The target is a bacterial mannose-6-phosphate isomerase type II C-terminal domain-containing protein.

Target sequence: MIYNASPKVVTKPWGKELWLELNDRYCYKRIYLKAGTRTSYQYHEYKIETNYIIEGEAEVWLENENGGIEKIMMKANDIFNVRPPQKHRVIAKTDVILQEVSTPEVDDVIRIEDDSARGSGKIESEHKRILSGDVLPKKKSNKV

Starting minibinder sequence: QLTQPEATEKAMTLAERLGNDNMSAEELMAAHKNPKITPQTRAEIGFILLFMGEDDPELTRETEEVLAQ

Folding the sequences together gives this model.
Amino acid sequence: MIYNASPKVVTKPWGKELWLELNDRYCYKRIYLKAGTRTSYQYHEYKIETNYIIEGEAEVWLENENGGIEKIMMKANDIFNVRPPQKHRVIAKTDVILQEVSTPEVDDVIRIEDDSARGSGKIESEHKRILSGDVLPKKKSNKV
Amino acid sequence: QLTQPEATEKAMTLAERLGNDNMSAEELMAAHKNPKITPQTRAEIGFILLFMGEDDPELTRETEEVLAQ
Repeated sequence: MIYNASPKVVTKPWGKELWLELNDRYCYKRIYLKAGTRTSYQYHEYKIETNYIIEGEAEVWLENENGGIEKIMMKANDIFNVRPPQKHRVIAKTDVILQEVSTPEVDDVIRIEDDSARGSGKIESEHKRILSGDVLPKKKSNKV
Repeated sequence: QLTQPEATEKAMTLAERLGNDNMSAEELMAAHKNPKITPQTRAEIGFILLFMGEDDPELTRETEEVLAQ
């Protein structure tokens, strides 16, 4: 089999993803997070994933069985798994490289608004609202 | 003038407030063009896009073309 060396690149506010493979069975990504950035606190309805830290240091938030948040410092060679509906977040303390293998539901992300001065809440999928012409979710979601 | 850590925190705070930290640069550019957004939201998306392009000259050029409209 000839391997294609030109992966799809998707740039996000926190960094970028190289989509190494996407098929009807799995998705494989190499992910770069810029130091000082973070992903949202989020969960999936269907997507199961394994993340392997290649380089850097990250503070990973993982919801435990009692609904609490475990904040874990991870570095190269550390691994974390996420199963629906586990809430999780990655905070890059340095530049971070990780690789993620998951089931193929790439748009399956439900954000929880952060615990800043705005209180906790559940937010509808931003992807669908913006693409459908809806303005960003200002008033419908609970504030943290 | 913002330092790099300050610019990073501002970009992440804006992305979180707008609910779009998982949106791609392409999706953010499309949102920037949406006529239903306020001028403030448009400016905030512009800031996020410029931050995303700091180490990506192609993205910076595309962003500047969008912002010049």

All structures and binding changes here are computed by a model that evaluates predicted interfaces, and none is measured.

## Trial 1: G19N

With the binder swap G19N, predicted affinity decreases sharply relative to the parent sequence, meaning the best design so far. G19 lies in the loop after helix 1 and only grazes target R111 and E126. The variant has no reliable pose, so the cause is uncertain, but the loop may need glycine's small size or backbone freedom. The parent sequence stays.

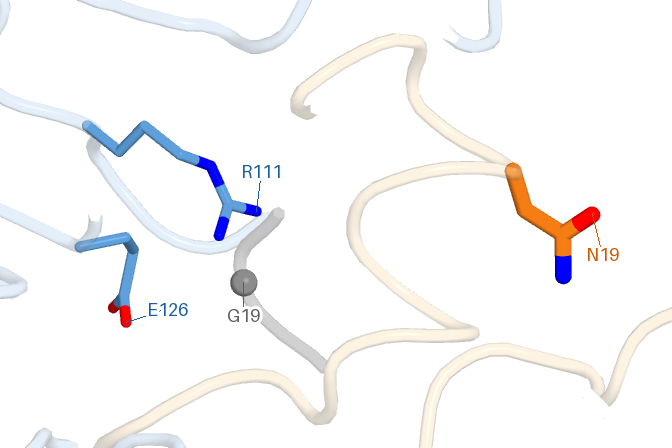
G19N is overlaid on the parent pose near target R111 and E126, with the old side chain gray, the new one orange and target residues blue. Throughout, dashed lines are the polar contacts of just the one model drawn; the discussion ignores those that don't recur across predictions.

## Trial 2: E9Y and R17H

Together, E9Y and R17H are predicted to diminish binding greatly. Both sit in helix 1, where E9 forms a salt bridge with target R38 and R17 has no steady target contact. Tyrosine cannot supply that negative charge, a plausible cost, but the model cannot place the variant confidently and neither swap is isolated. Both are dropped.

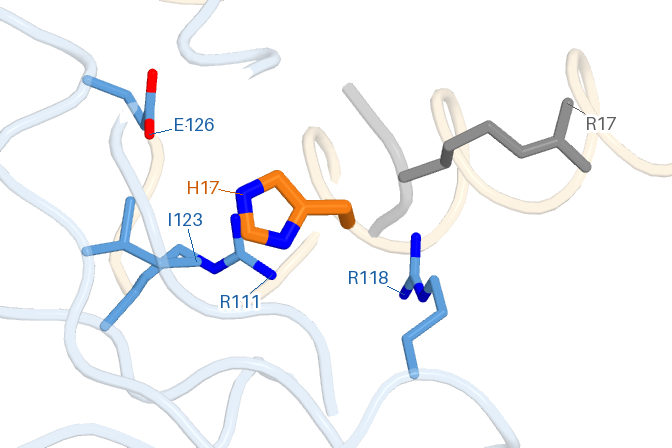
R17H is overlaid on the parent pose near target R111, R118, I123 and E126.

## Trial 3: N20M

The N20M variant is predicted to bind better. In the loop after helix 1, asparagine brushes target P13 and I130, while methionine brushes only P13. Elsewhere, binder L28 gains packing against P13, and target K34 loses its backbone hydrogen bond with binder M52 and its salt bridge with binder D55. Methionine's own contacts do not explain the gain, which may be indirect. N20M enters the parent sequence.

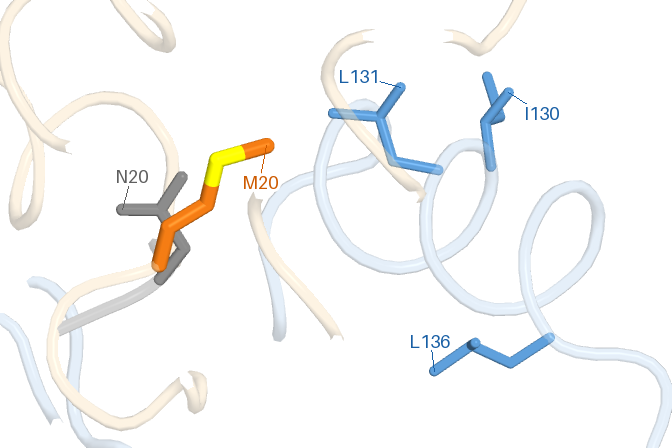
N20M is shown with target I130, L131 and L136.

## Trial 4: G19A

G19A is predicted to bind far worse. The loop glycine makes only glancing contact with target R111, yet adding a methyl group leaves no dependable pose. As with asparagine, the likely problem is crowding or a backbone shape that suits glycine. G19 stays.

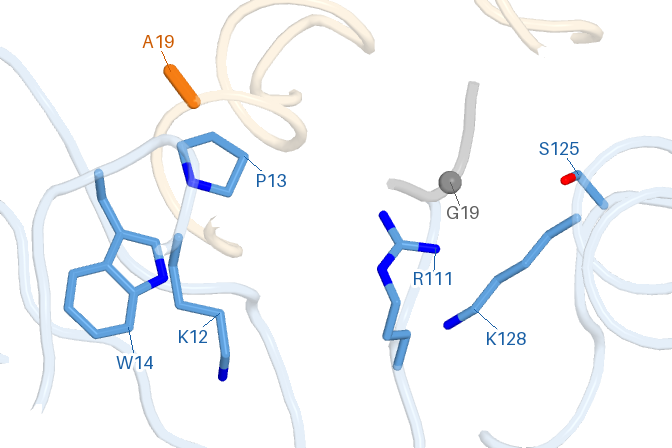
G19A is overlaid on the parent pose near target K12, P13, W14 and R111.

## Trial 5: T13N

T13N leaves predicted affinity essentially unchanged. The helix 1 threonine hardly reaches target R38, whereas asparagine hydrogen bonds to it. However, binder D21 loses its hydrogen bond to target S40, so the changes may cancel. The swap is not kept.

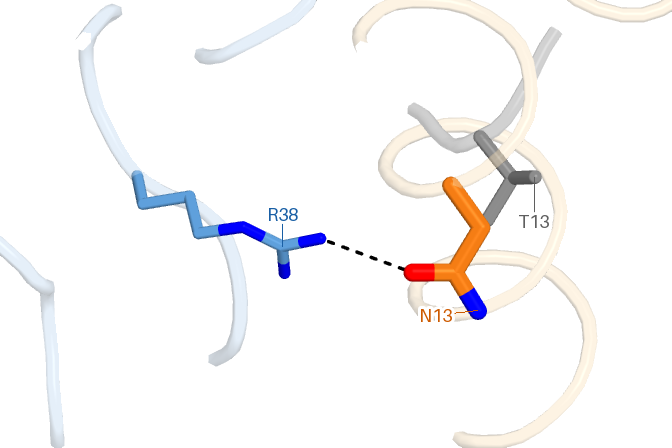
T13N is shown beside target R38.

## Trial 6: F51D

Predicted affinity decreases steeply with F51D. The phenylalanine in helix 3 rests against target K34 and T37, and the aspartate variant has no reliable pose. A negative charge might seem suited to a nearby lysine, but this spot appears to favor a broad nonpolar surface. F51 is retained.

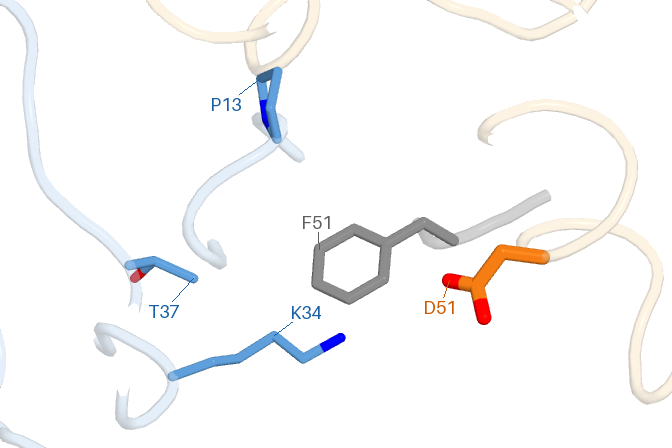
F51D is overlaid on the parent pose near target P13, K34 and T37.

## Trial 7: M12W

M12W is predicted to diminish binding severely. In helix 1, tryptophan packs against the same target residues as methionine: P13, W14, T37 and R38. The losses are elsewhere, as binder T8 leaves target G36, binder E9 loses its salt bridge to R38, and binder D21 loses its hydrogen bond to target S40. The bulky, rigid ring probably keeps these neighbors from seating. M12 stays.

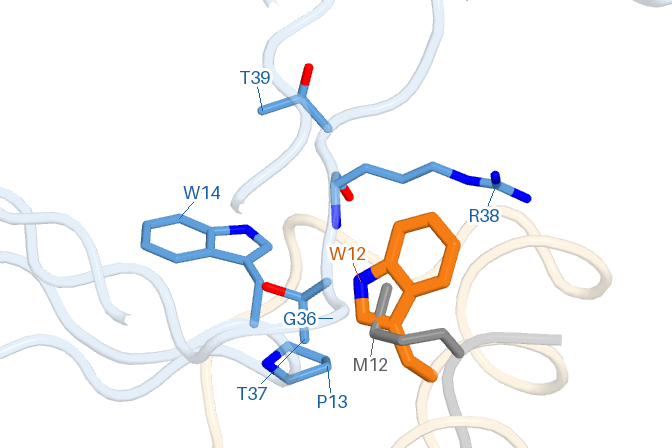
M12W is shown among target P13, W14, G36, T37, R38 and T39.

## Trial 8: G19E

The G19E variant is predicted to bind much worse. Glutamate could in principle pair with target R111, which the glycine just touches, but no confident pose emerges. Amide, methyl and acidic side chains all fare badly here, suggesting a need for glycine itself. The parent sequence is unchanged.

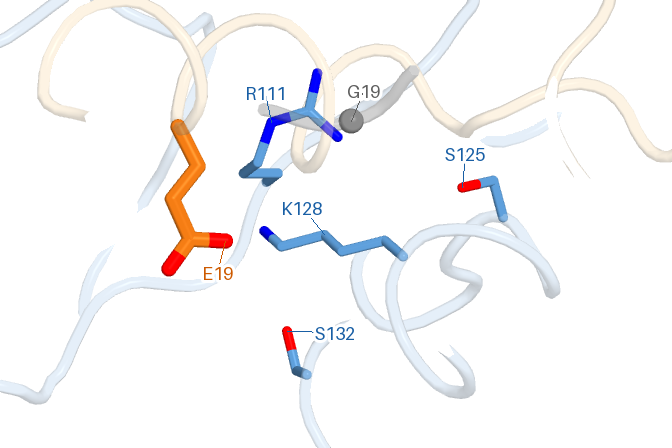
G19E is overlaid on the parent pose near target R111, S125, K128 and S132.

## Trial 9: N22D and G46A

Predicted affinity increases with N22D and G46A. At loop position 22, the backbone hydrogen bond to target K12 persists, while asparagine's additional hydrogen bond to that lysine becomes a salt bridge. Position 46 has no steady target contact before or after, though alanine may stabilize helix 3. Either swap could contribute, and both join the parent sequence.

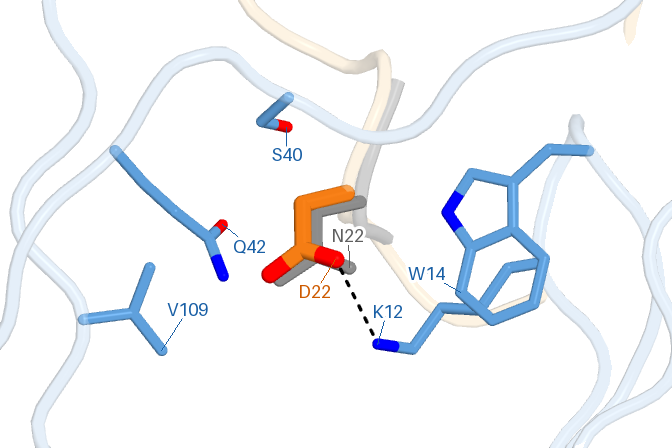
N22D is shown with target K12, W14, S40, Q42 and V109.

## Trial 10: A25V and F51L

The combination of A25V and F51L is predicted to bind worse. In helix 2, valine keeps alanine's backbone-to-backbone hydrogen bond with target T11 and adds packing there. Leucine at 51 keeps the backbone hydrogen bond to target K34 but loses the packing on T37. The pose shifts, with binder D22 settling against target K12 and binder T8 leaving G36. This trial alone cannot separate the swaps, and neither is kept.

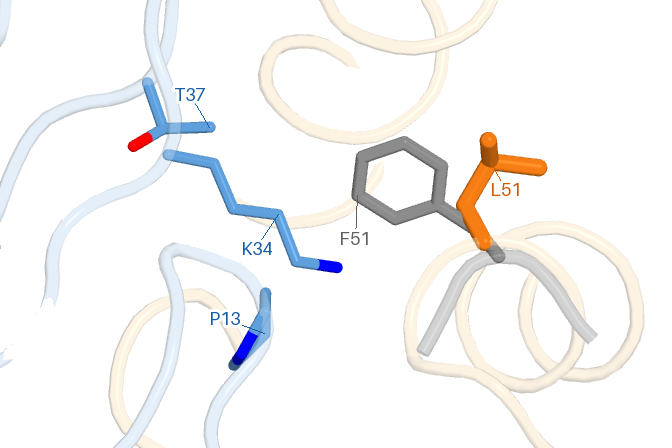
F51L is shown near target P13, K34 and T37.

## Trial 11: T3S

Predicted binding holds about level with T3S. Neither threonine nor serine makes steady target contact from this N-terminal loop, which probably explains the tolerance, although the pose does shift. The parent sequence keeps T3.

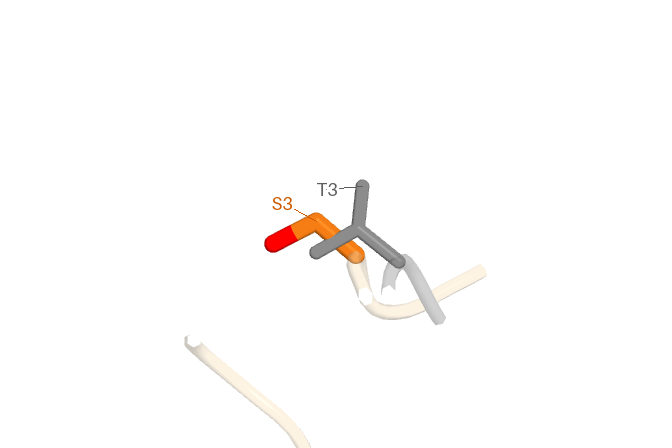
T3S is shown with no target residue close enough to draw.

## Trial 12: T38S

T38S makes little difference to predicted affinity. This binder loop position lacks steady target contact with either residue, and serine preserves the hydroxyl group, so little seems to be at stake. The swap is not carried forward.

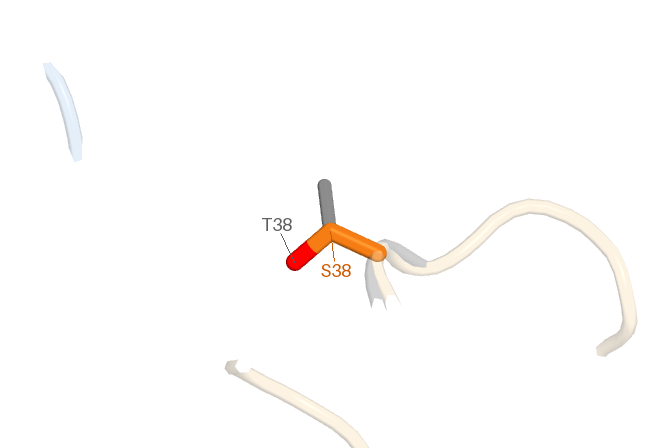
T38S is shown with the old binder overlaid on the new pose and no target residue close enough to draw.

## Trial 13: F51L

On its own, F51L is predicted to diminish binding. The backbone hydrogen bond to target K34 survives, but position 51 no longer packs on T37, and binder T8 loses contact with target G36. These losses match trial 10, so F51L could account for that decline without A25V. Leucine is nonpolar but apparently lacks the ring's reach. F51 stays.

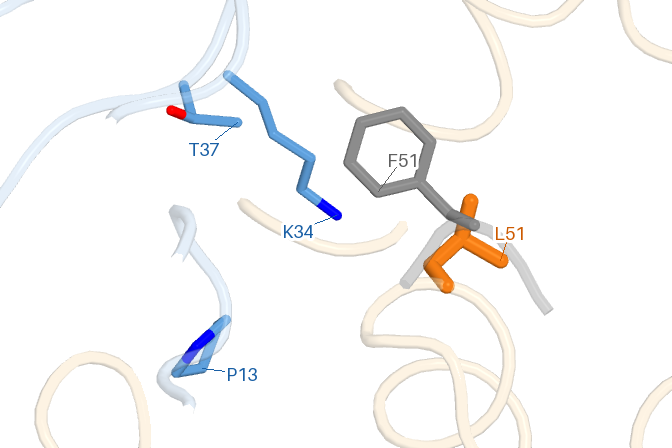
The single swap F51L is shown beside target P13, K34 and T37.

## Trial 14: L18Y

The L18Y variant is predicted to bind about as well as the parent sequence. At the end of helix 1, leucine skims target I130 and the larger tyrosine packs against it. Binder D21 gains a backbone hydrogen bond to target W14, while binder L28 loses its packing on P13, perhaps an even trade. L18 is retained.

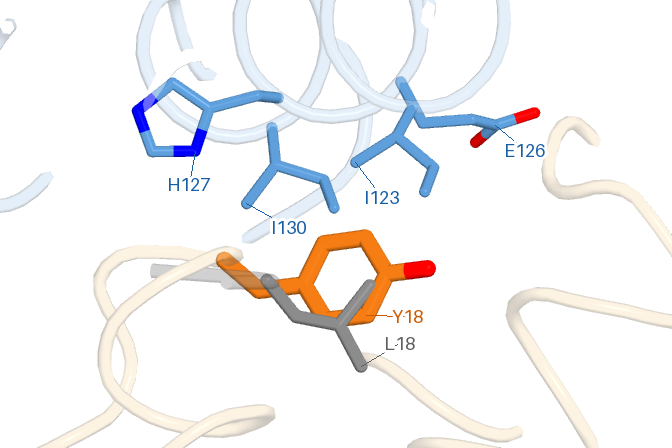
L18Y is shown with target I123, E126, H127 and I130.

## Trial 15: F51L and M52L

Predicted affinity decreases greatly when F51L is paired with M52L in helix 3. L51 loses the packing on target T37 and the backbone hydrogen bond to K34, which it now only grazes. L52 still packs against target T11, K12 and P13. The pose shifts, binder T8 leaves target G36, and binder E16 gains a backbone hydrogen bond to target R111.

The drop exceeds that of F51L alone, so M52L appears to add a cost in this background, perhaps because branched leucine fits less readily than flexible methionine. Both swaps are dropped.

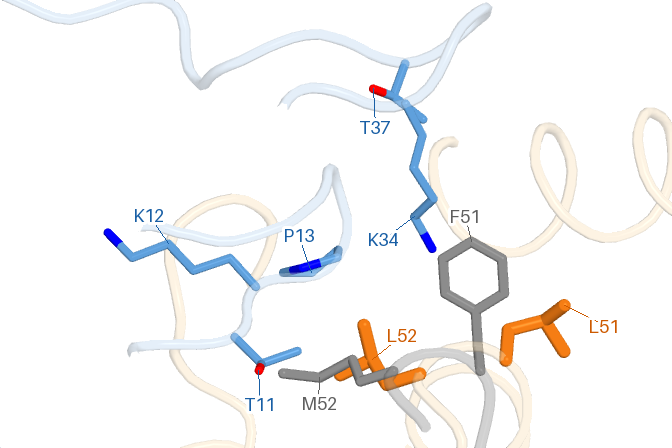
M52L and F51L are shown with target T11, K12, P13, K34 and T37.

## Trial 16: E16N

E16N is predicted to bind worse. The helix 1 glutamate forms salt bridges with target R38 and R89, despite lying near the like-charged D114. Asparagine gives these up and makes a backbone hydrogen bond to target R111. Binder D21 gains a backbone hydrogen bond to target W14, and binder M12 loses its packing on R38. The arginine pairing seems to outweigh any repulsion from D114, and E16 stays.

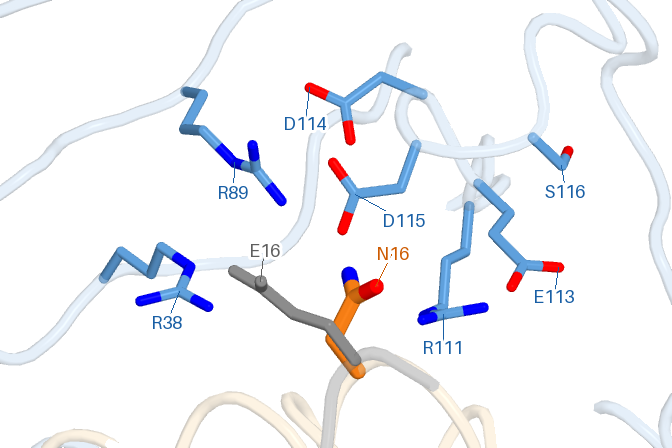
E16N is shown with target R38, R89, R111 and D114.

## What the predictions favor

The best design comes from trial 9 and carries N20M, N22D and G46A. It has a confidently modelled interface and is predicted to bind far better than the start.

Final sequence: QLTQPEATEKAMTLAERLGMDDMSAEELMAAHKNPKITPQTRAEIAFILLFMGEDDPELTRETEEVLAQ

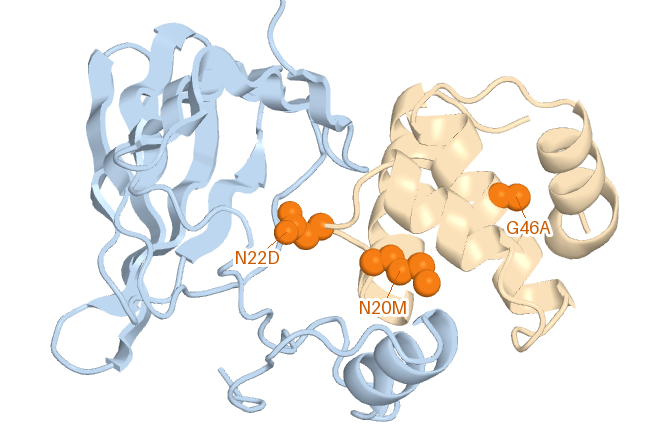
The final complex shows the target in pale blue, the binder in pale orange and the side chains that differ from the start as orange spheres.

The predictions favor a nonpolar patch around target P13, supplied by binder M12, A15, L28, I48 and M52. Flexible methionine suits 12 and probably 52, while phenylalanine at 51 covers target T37. Acidic side chains meet the surrounding positive charges: binder E9 pairs with target R38, E16 with R38 and R89, D21 with R111, and D22 with K12. Of these, only E16 is tested by a single swap.

Backbone hydrogen bonds from binder D22, A25 and F51 to target K12, T11 and K34, respectively, help hold the pose. The loop after helix 1 does best with glycine at 19 and methionine at 20, and alanine at 46 is favored in combination with D22.

The predictions argue against replacing G19, putting a bulky ring at 12, shrinking or charging F51, and removing the charge at 16. Conservative swaps away from the interface change little, and a new contact may bring no predicted gain when another is lost elsewhere.